An antibody Fv against a bacterial PEGA domain-containing protein

We began with an antibody Fv, a heavy-chain and a light-chain variable domain, that had no well-defined way of sitting on its target, a bacterial PEGA domain-containing protein. Every structure and binding outcome here was predicted by computer, and none was measured.

The target sequence: MEFFTVSCLRRGRVSVDGLYQGENKTGGTLKVFQCRAGLHDVSLECKIGQKCREMTQRVLISGTNAIVPLVIGFVCEVQDGSDLERH

The starting design: VH: QVQLQQSGAELARPGASVKLSCKATGYTFTDYPTQWVKQRPGQGMEWIGAISLEFDETRYTQKFKGKATLTADKSSSTAFMQLRSLASEDSAVYYCARLDLSDVGIYFSYWGQGTTLTVSS VL: QAVVTQESALTTSPGETVTLTCRSSTGAVTTSNGANWVQEKPDHLFTGLIGGTSNRAPGVPARFSGSLIGDKAALTITGAQTEDEAIYFCALAIRGNYVFGGGTKLTVL

In silico complex, binder last:
Amino acid sequence: MEFFTVSCLRRGRVSVDGLYQGENKTGGTLKVFQCRAGLHDVSLECKIGQKCREMTQRVLISGTNAIVPLVIGFVCEVQDGSDLERH
Amino acid sequence: QVQLQQSGAELARPGASVKLSCKATGYTFTDYPTQWVKQRPGQGMEWIGAISLEFDETRYTQKFKGKATLTADKSSSTAFMQLRSLASEDSAVYYCARLDLSDVGIYFSYWGQGTTLTVSS
Amino acid sequence: QAVVTQESALTTSPGETVTLTCRSSTGAVTTSNGANWVQEKPDHLFTGLIGGTSNRAPGVPARFSGSLIGDKAALTITGAQTEDEAIYFCALAIRGNYVFGGGTKLTVL
């Protein structure tokens, strides 16, 4: 059994190999997720403004434990500059 | 207020066992792993291991496997460390501390006051 | 066995900037090592200062900052004060365990 967290500035929905696992954090504390050892598609779907954005990383997850889990980082960027151009 | 209150000083003979306690208050005990650290006078610190009730997992540094046994009681919010086959090198101050997980990693947020163990040779 | 190495002792003066370092025998220190800095004052008073390389714990004075400098984790005290005289330990996450350094005794004269 392997252990990982999903780090992002924003709260989002985490999926592993297409299966929803929960939100990445609660109150600034990362949730620790579990999976089998191996190569996984880890996805984060977060809201940026009124839009949803899903990002996926393909990650080899091995040699982890619940005390020192793997940290998988995502950058939840703001929607492109089109809103700013509406001045 | 977050507090970790450790049990009082222990005096033991070589070959004996002792069980040290660390009572947590002011937070949900099961949400955070409790770690244990050994400090000898004039020496650095050694990470013994940690216990997580959330994941029912206990982790030890190799040196302490067979020496230390970490347990916890959810109903009393208390972590325990048993040290067996005591020898003079086990004389130290032992600390418990809370491990916090943040967006940028893990940190040792709150520490107990320490428990002094003296093993008379 | 991984070894974490710190300066044995450093001396500074009030108002000076001092930097303590933390090196790993396993290679360059990165953010994945989650460097932690802990202060020990007399009476066995331990205070967590920095976690995750650069995050200051709540209530820690702003003069304490954490960073990576070259291959090492670093704790910088900008404008040292006499009450900063203490022993400073770093801890690194290495292969699923934390490994502490030997500690740096900081003297402020």

Residues are numbered sequentially along each chain, not by an antibody numbering scheme. Each round altered the best design so far, which I'll call the parent.

The first round changed heavy-chain E to Y at position 57, in CDR-H2, and light-chain Y to G at position 98, in CDR-L3. Neither old residue had contacts we could trust. In silico, the pair lowered affinity for the target. The variant found no settled pose either, so there was no structural explanation, and the starting design remained the parent.

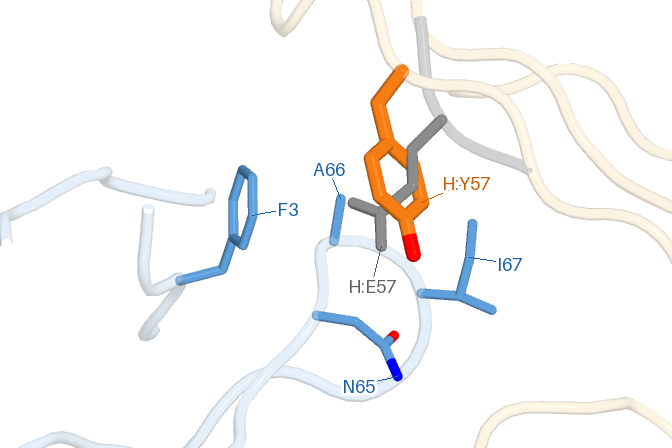
Heavy-chain E to Y at position 57, with the old side chain gray, the new one orange, and target F3, N65, A66 and I67 blue. Throughout, dashed lines are the polar contacts of just the one model drawn; only those that persist from model to model count as bonds in the text.

Round two changed heavy-chain P to L at position 33, in CDR-H1, and R to F at position 59, in CDR-H2, again with no known contacts. The variant's predicted affinity sank below the parent's. Adding these hydrophobic side chains left the pose unresolved, and both were dropped.

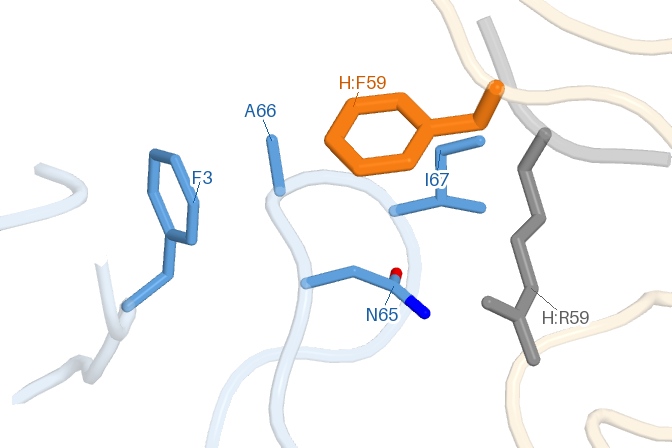
Heavy-chain R to F at position 59, with target F3, N65, A66 and I67.

Round three changed heavy-chain R to T at position 59 and light-chain S to K at position 32, in CDR-L1, neither with an established partner. If both were made, the model said, binding would probably improve, and this became the parent. A pose now emerged, with heavy-chain T59 grazing target N65 and I67, while light-chain K32 made no lasting contact. A shorter residue at 59 may have let that target loop approach, but the two changes were not separated.

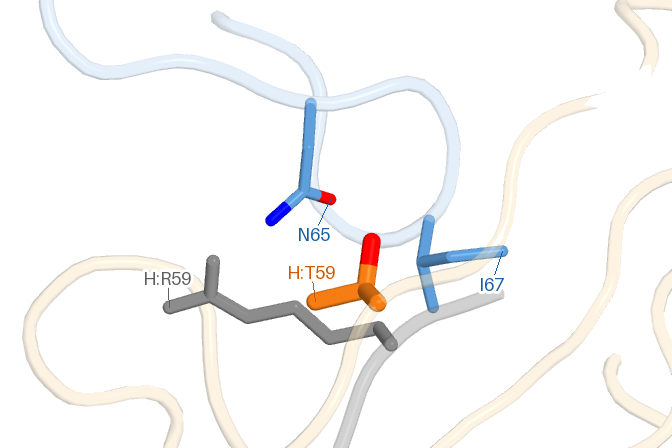
Heavy-chain R to T at position 59, with target N65 and I67.

Round four changed heavy-chain T back to R at position 59 and, in CDR-H3, L to A at position 101 and I to G at position 106. L101 had rested against target P69, and I106 had brushed I67 and P69. Placed in the parent, these changes left predicted binding about where it was, and were not kept. R59 lay against target N65, A101 skimmed G28, T29 and L30, and G106 had no stable partner. Heavy-chain Y32 gained a hydrogen bond to target T29, while heavy-chain E57 lost target F3. Gains and losses may have cancelled, and arginine at 59 was evidently compatible with a pose.

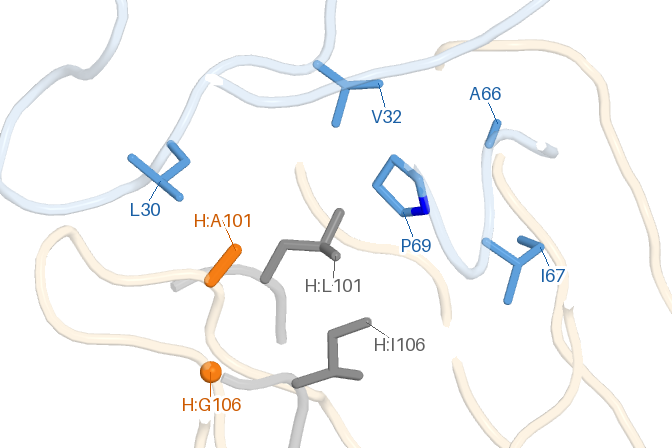
Heavy-chain L to A at position 101 and I to G at position 106, with target L30, V32, A66, I67 and P69.

Round five made three heavy-chain changes in CDR-H2: I to V at position 51, S to G at position 52, and F to Y at position 55. The first two residues had lightly touched target I67, while F55 lay against F3, V32, Q34 and A66. The sequence containing all three was predicted to bind more loosely and was discarded. Its pose became uncertain. A hydroxyl might have suited that mostly nonpolar patch poorly, or glycine might have loosened the loop.

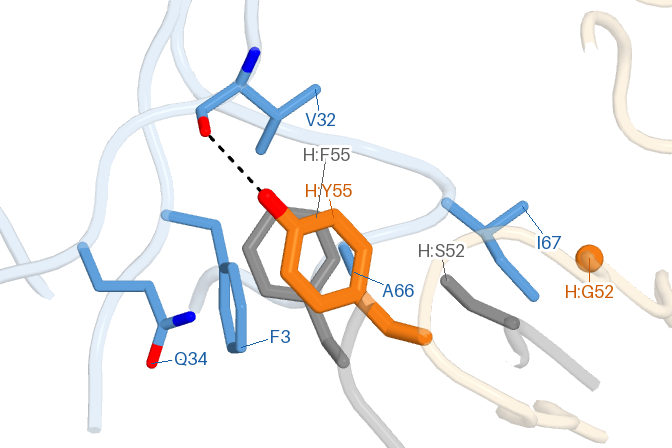
Heavy-chain F to Y at position 55 and S to G at position 52, with target F3, V32, Q34, A66 and I67.

Round six changed only heavy-chain F to L at position 55, on that same patch. The computed outcome was no real change in binding, and the parent stayed. Leucine packed against target A66 and I67, and its neighbors adjusted. Heavy-chain S52 and E57 settled onto target I67, and framework W47 moved from I67 to V68, while E57 lost target F3 and L101 lost P69. Apparently a smaller hydrophobic residue could substitute for the ring.

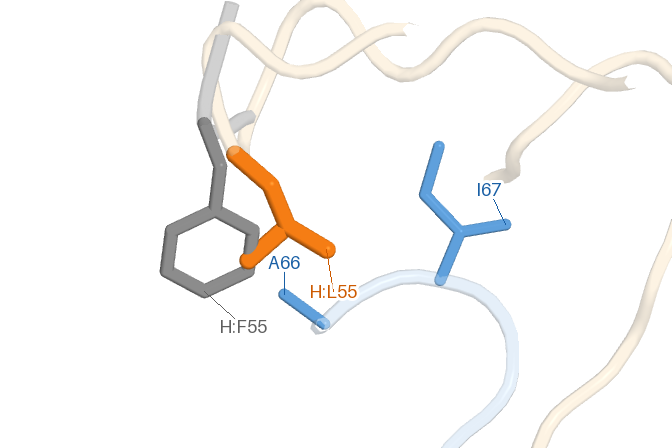
Heavy-chain F to L at position 55, with the old binder laid onto the new pose beside target A66 and I67.

Round seven changed heavy-chain S to R at position 52, F to W at position 55, and L to Y at position 99, in CDR-H3. S52 and L99 had both grazed target I67, and F55 covered the patch around F3. In silico, the combination lowered affinity sharply, and we kept none of it. No reliable pose survived. All three replacements were larger, so crowding was plausible, though no single one could be blamed.

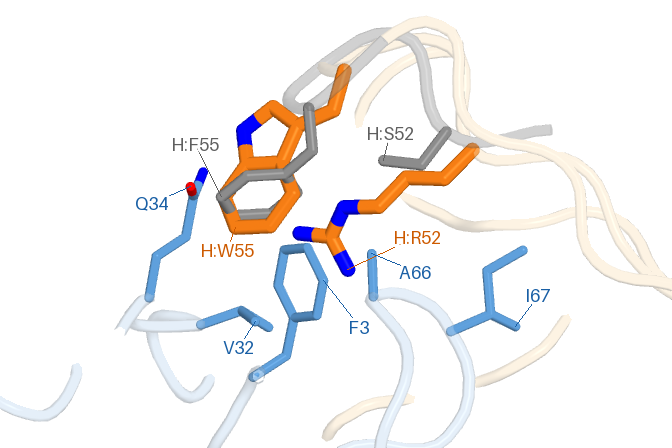
Heavy-chain F to W at position 55 and S to R at position 52, with target F3, V32, Q34, A66 and I67.

Round eight changed heavy-chain E to L at position 57 and S to M at position 102, in CDR-H3. E57 had lain against target F3 and A66 and hydrogen-bonded to the A66 backbone, while S102 skimmed G28 and L30. This variant's modelled affinity fell below the parent's, and it was set aside. It had no dependable pose. Leucine's side chain cannot hydrogen-bond, which may have mattered, though methionine could also have contributed.

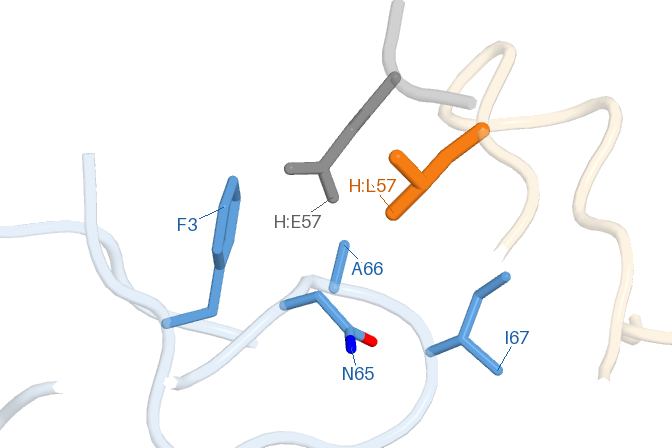
Heavy-chain E to L at position 57, with target F3, N65, A66 and I67.

Round nine changed heavy-chain L to F at position 101, where leucine had rested on target P69. With this change, binding was expected to improve, and the variant became the parent. Phenylalanine reached target V32 and I67 as well as P69, and its backbone hydrogen-bonded to that of L30. The flat ring probably filled a hydrophobic space that leucine had only partly used, which would also fit alanine having been tolerated earlier.

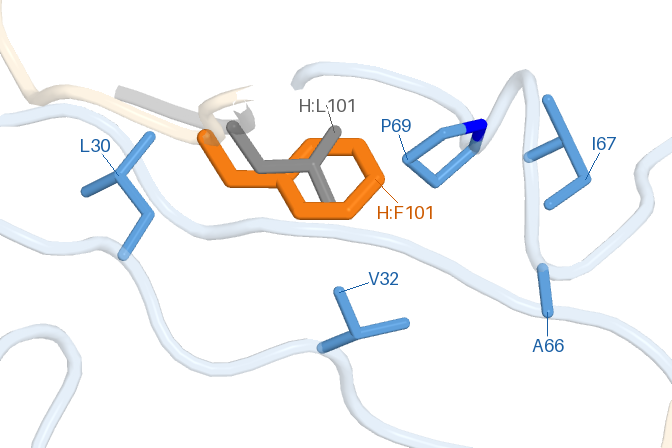
Heavy-chain L to F at position 101, with target L30, V32, A66, I67 and P69.

Round ten changed heavy-chain F to W at position 101, replacing the ring that lay among target V32, I67 and P69. Placed in the parent, tryptophan shifted predicted binding very unfavorably, so phenylalanine stayed. The model could no longer place the antibody with confidence. The likeliest reading was that the space accommodated a single ring but not the larger indole.

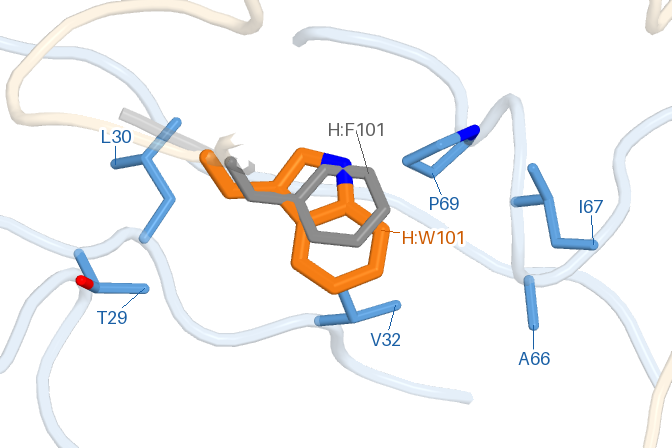
Heavy-chain F to W at position 101, with target T29, L30, V32, A66, I67 and P69.

Round eleven changed heavy-chain P to D at position 33 and D to S at position 103, in CDR-H3. P33 had packed against target I67. D103 had lain against K25, G28 and L30, with a salt bridge to K25 and a backbone hydrogen bond to G28. The sequence containing both was predicted to bind far more loosely and was dropped. Its pose was unresolved. Putting a charge beside isoleucine and removing the lysine's partner could each have been costly.

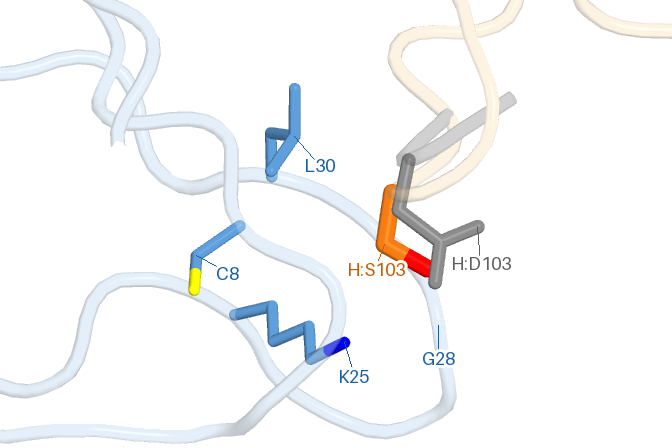
Heavy-chain D to S at position 103, with target C8, K25, G28 and L30.

Round twelve changed heavy-chain S to T at position 102 and V to A at position 104, along with light-chain G to V at position 96, in CDR-L3. S102 had brushed target G28 and L30, V104 had no regular partner, and G96 had hydrogen-bonded through its backbone to N65. The predicted outcome was a gain in binding, and all three were carried forward. Light-chain V96 kept that bond and added packing against target T64 and N65, while heavy-chain T102 and A104 behaved like their predecessors. Heavy-chain D103 left target G28 and gained hydrogen bonds to S7 and the C8 backbone. Either the added packing or this rearrangement could have accounted for the gain.

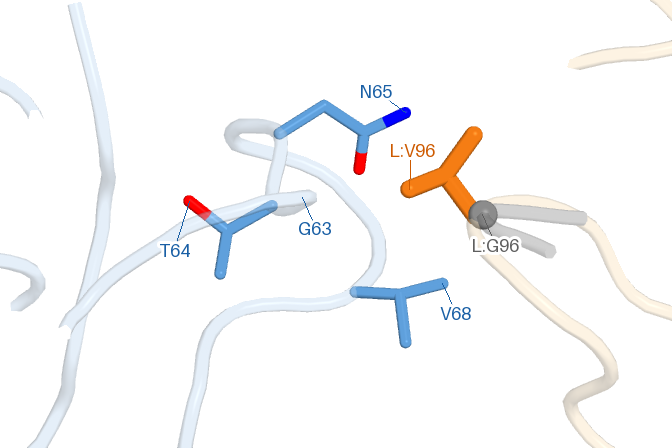
Light-chain G to V at position 96, with target G63, T64, N65 and V68.

Round thirteen changed heavy-chain E to D at position 54, in CDR-H2, and I to T at position 106. E54 had only grazed target V32, and I106 had grazed I67 and P69. In silico, the pair raised affinity, giving a new parent. Neither new residue touched the target consistently, so the contacts did not explain the result.

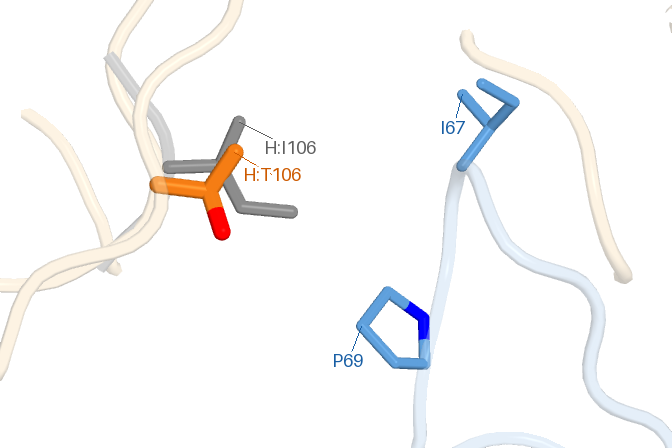
Heavy-chain I to T at position 106, with target I67 and P69.

Round fourteen changed heavy-chain F to W at position 101 and D to L at position 103, plus light-chain V to H at position 96. F101 had packed against target V32, I67 and P69, D103 had bonded to S7, C8 and K25, and V96 had covered T64 and N65. The variant's predicted affinity sank far below the parent's, and it was discarded. No trustworthy pose remained. Tryptophan had done as much alone, so we learned little about the other two changes.

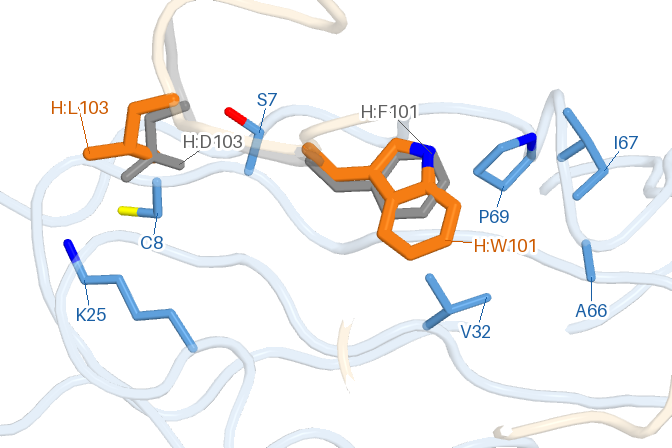
Heavy-chain F to W at position 101 and D to L at position 103, with target S7, C8, K25, V32, A66, I67 and P69.

Round fifteen changed heavy-chain P to Y at position 33, where proline sat against target I67. If this change were made, the model indicated, binding would be severely compromised, so proline stayed. The pose shifted, leaving tyrosine without a stable contact. Heavy-chain A50 lost target I67, F55 lost F3, and Y32 lost its hydrogen bond to T29. New contacts with target T26, G28 and Q34 evidently did not compensate. Proline's compact, nonpolar ring probably fitted against I67 in a way tyrosine could not.

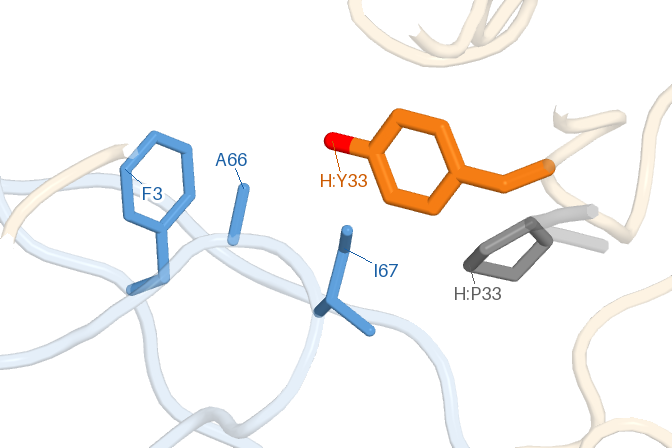
Heavy-chain P to Y at position 33, with target F3, A66 and I67.

Round sixteen changed heavy-chain A to G at position 50, in CDR-H2, and F to K at position 101. Both old residues had packed against target I67, with F101 also on V32 and P69. Placed in the parent, the pair shifted computed binding strongly for the worse and was not kept. Lysine retained V32, P69 and the backbone bond to L30 but lost I67, which glycine only brushed. Heavy-chain T59 gained target N65, but heavy-chain Y32 lost T29 and light-chain A93 lost V68. Uncovering I67 and bringing a charge to a hydrophobic patch were both plausible causes.

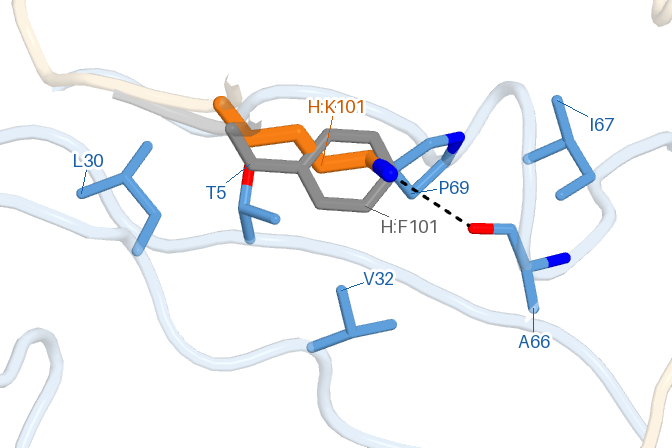
Heavy-chain F to K at position 101, with target T5, L30, V32, A66, I67 and P69.

The best design was therefore the one from round thirteen, with a confidently modelled interface and far better predicted binding than the start. It carried heavy-chain D54, T59, F101, T102, A104 and T106, and light-chain K32 and V96.

Its sequence: VH: QVQLQQSGAELARPGASVKLSCKATGYTFTDYPTQWVKQRPGQGMEWIGAISLDFDETTYTQKFKGKATLTADKSSSTAFMQLRSLASEDSAVYYCARLDFTDAGTYFSYWGQGTTLTVSS VL: QAVVTQESALTTSPGETVTLTCRSSTGAVTTKNGANWVQEKPDHLFTGLIGGTSNRAPGVPARFSGSLIGDKAALTITGAQTEDEAIYFCALAIRVNYVFGGGTKLTVL

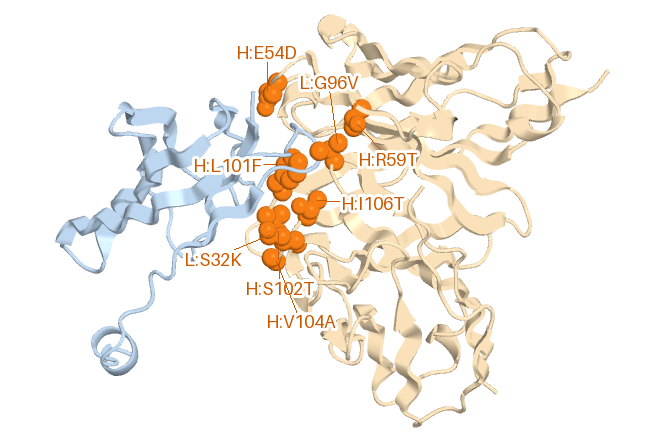
The whole final complex, with the target pale blue, the binder pale orange, and side chains that differ from the start as orange spheres.

So what did this target want? The predictions favored a close, largely nonpolar fit around its loop from T64 to P69. Heavy-chain P33, W47, A50, T59 and F101 surrounded target I67, light-chain A93 and Y98 met V68, and light-chain V96 covered T64 and N65. The clearest preferences, each tested alone, were phenylalanine over leucine or tryptophan at heavy-chain 101, and proline over tyrosine at 33. Heavy-chain 55 accepted either phenylalanine or leucine.

Around that core, the favored designs kept polar partners on the heavy chain: Y32 for target T29, E57 for the A66 backbone, and D103 for S7, C8 and K25. The case for the two acids was less direct, since they were only replaced alongside other changes. The predictions argued against oversized rings at heavy-chain 33 and 101 and, more tentatively, against adding charge or removing packing beside target I67.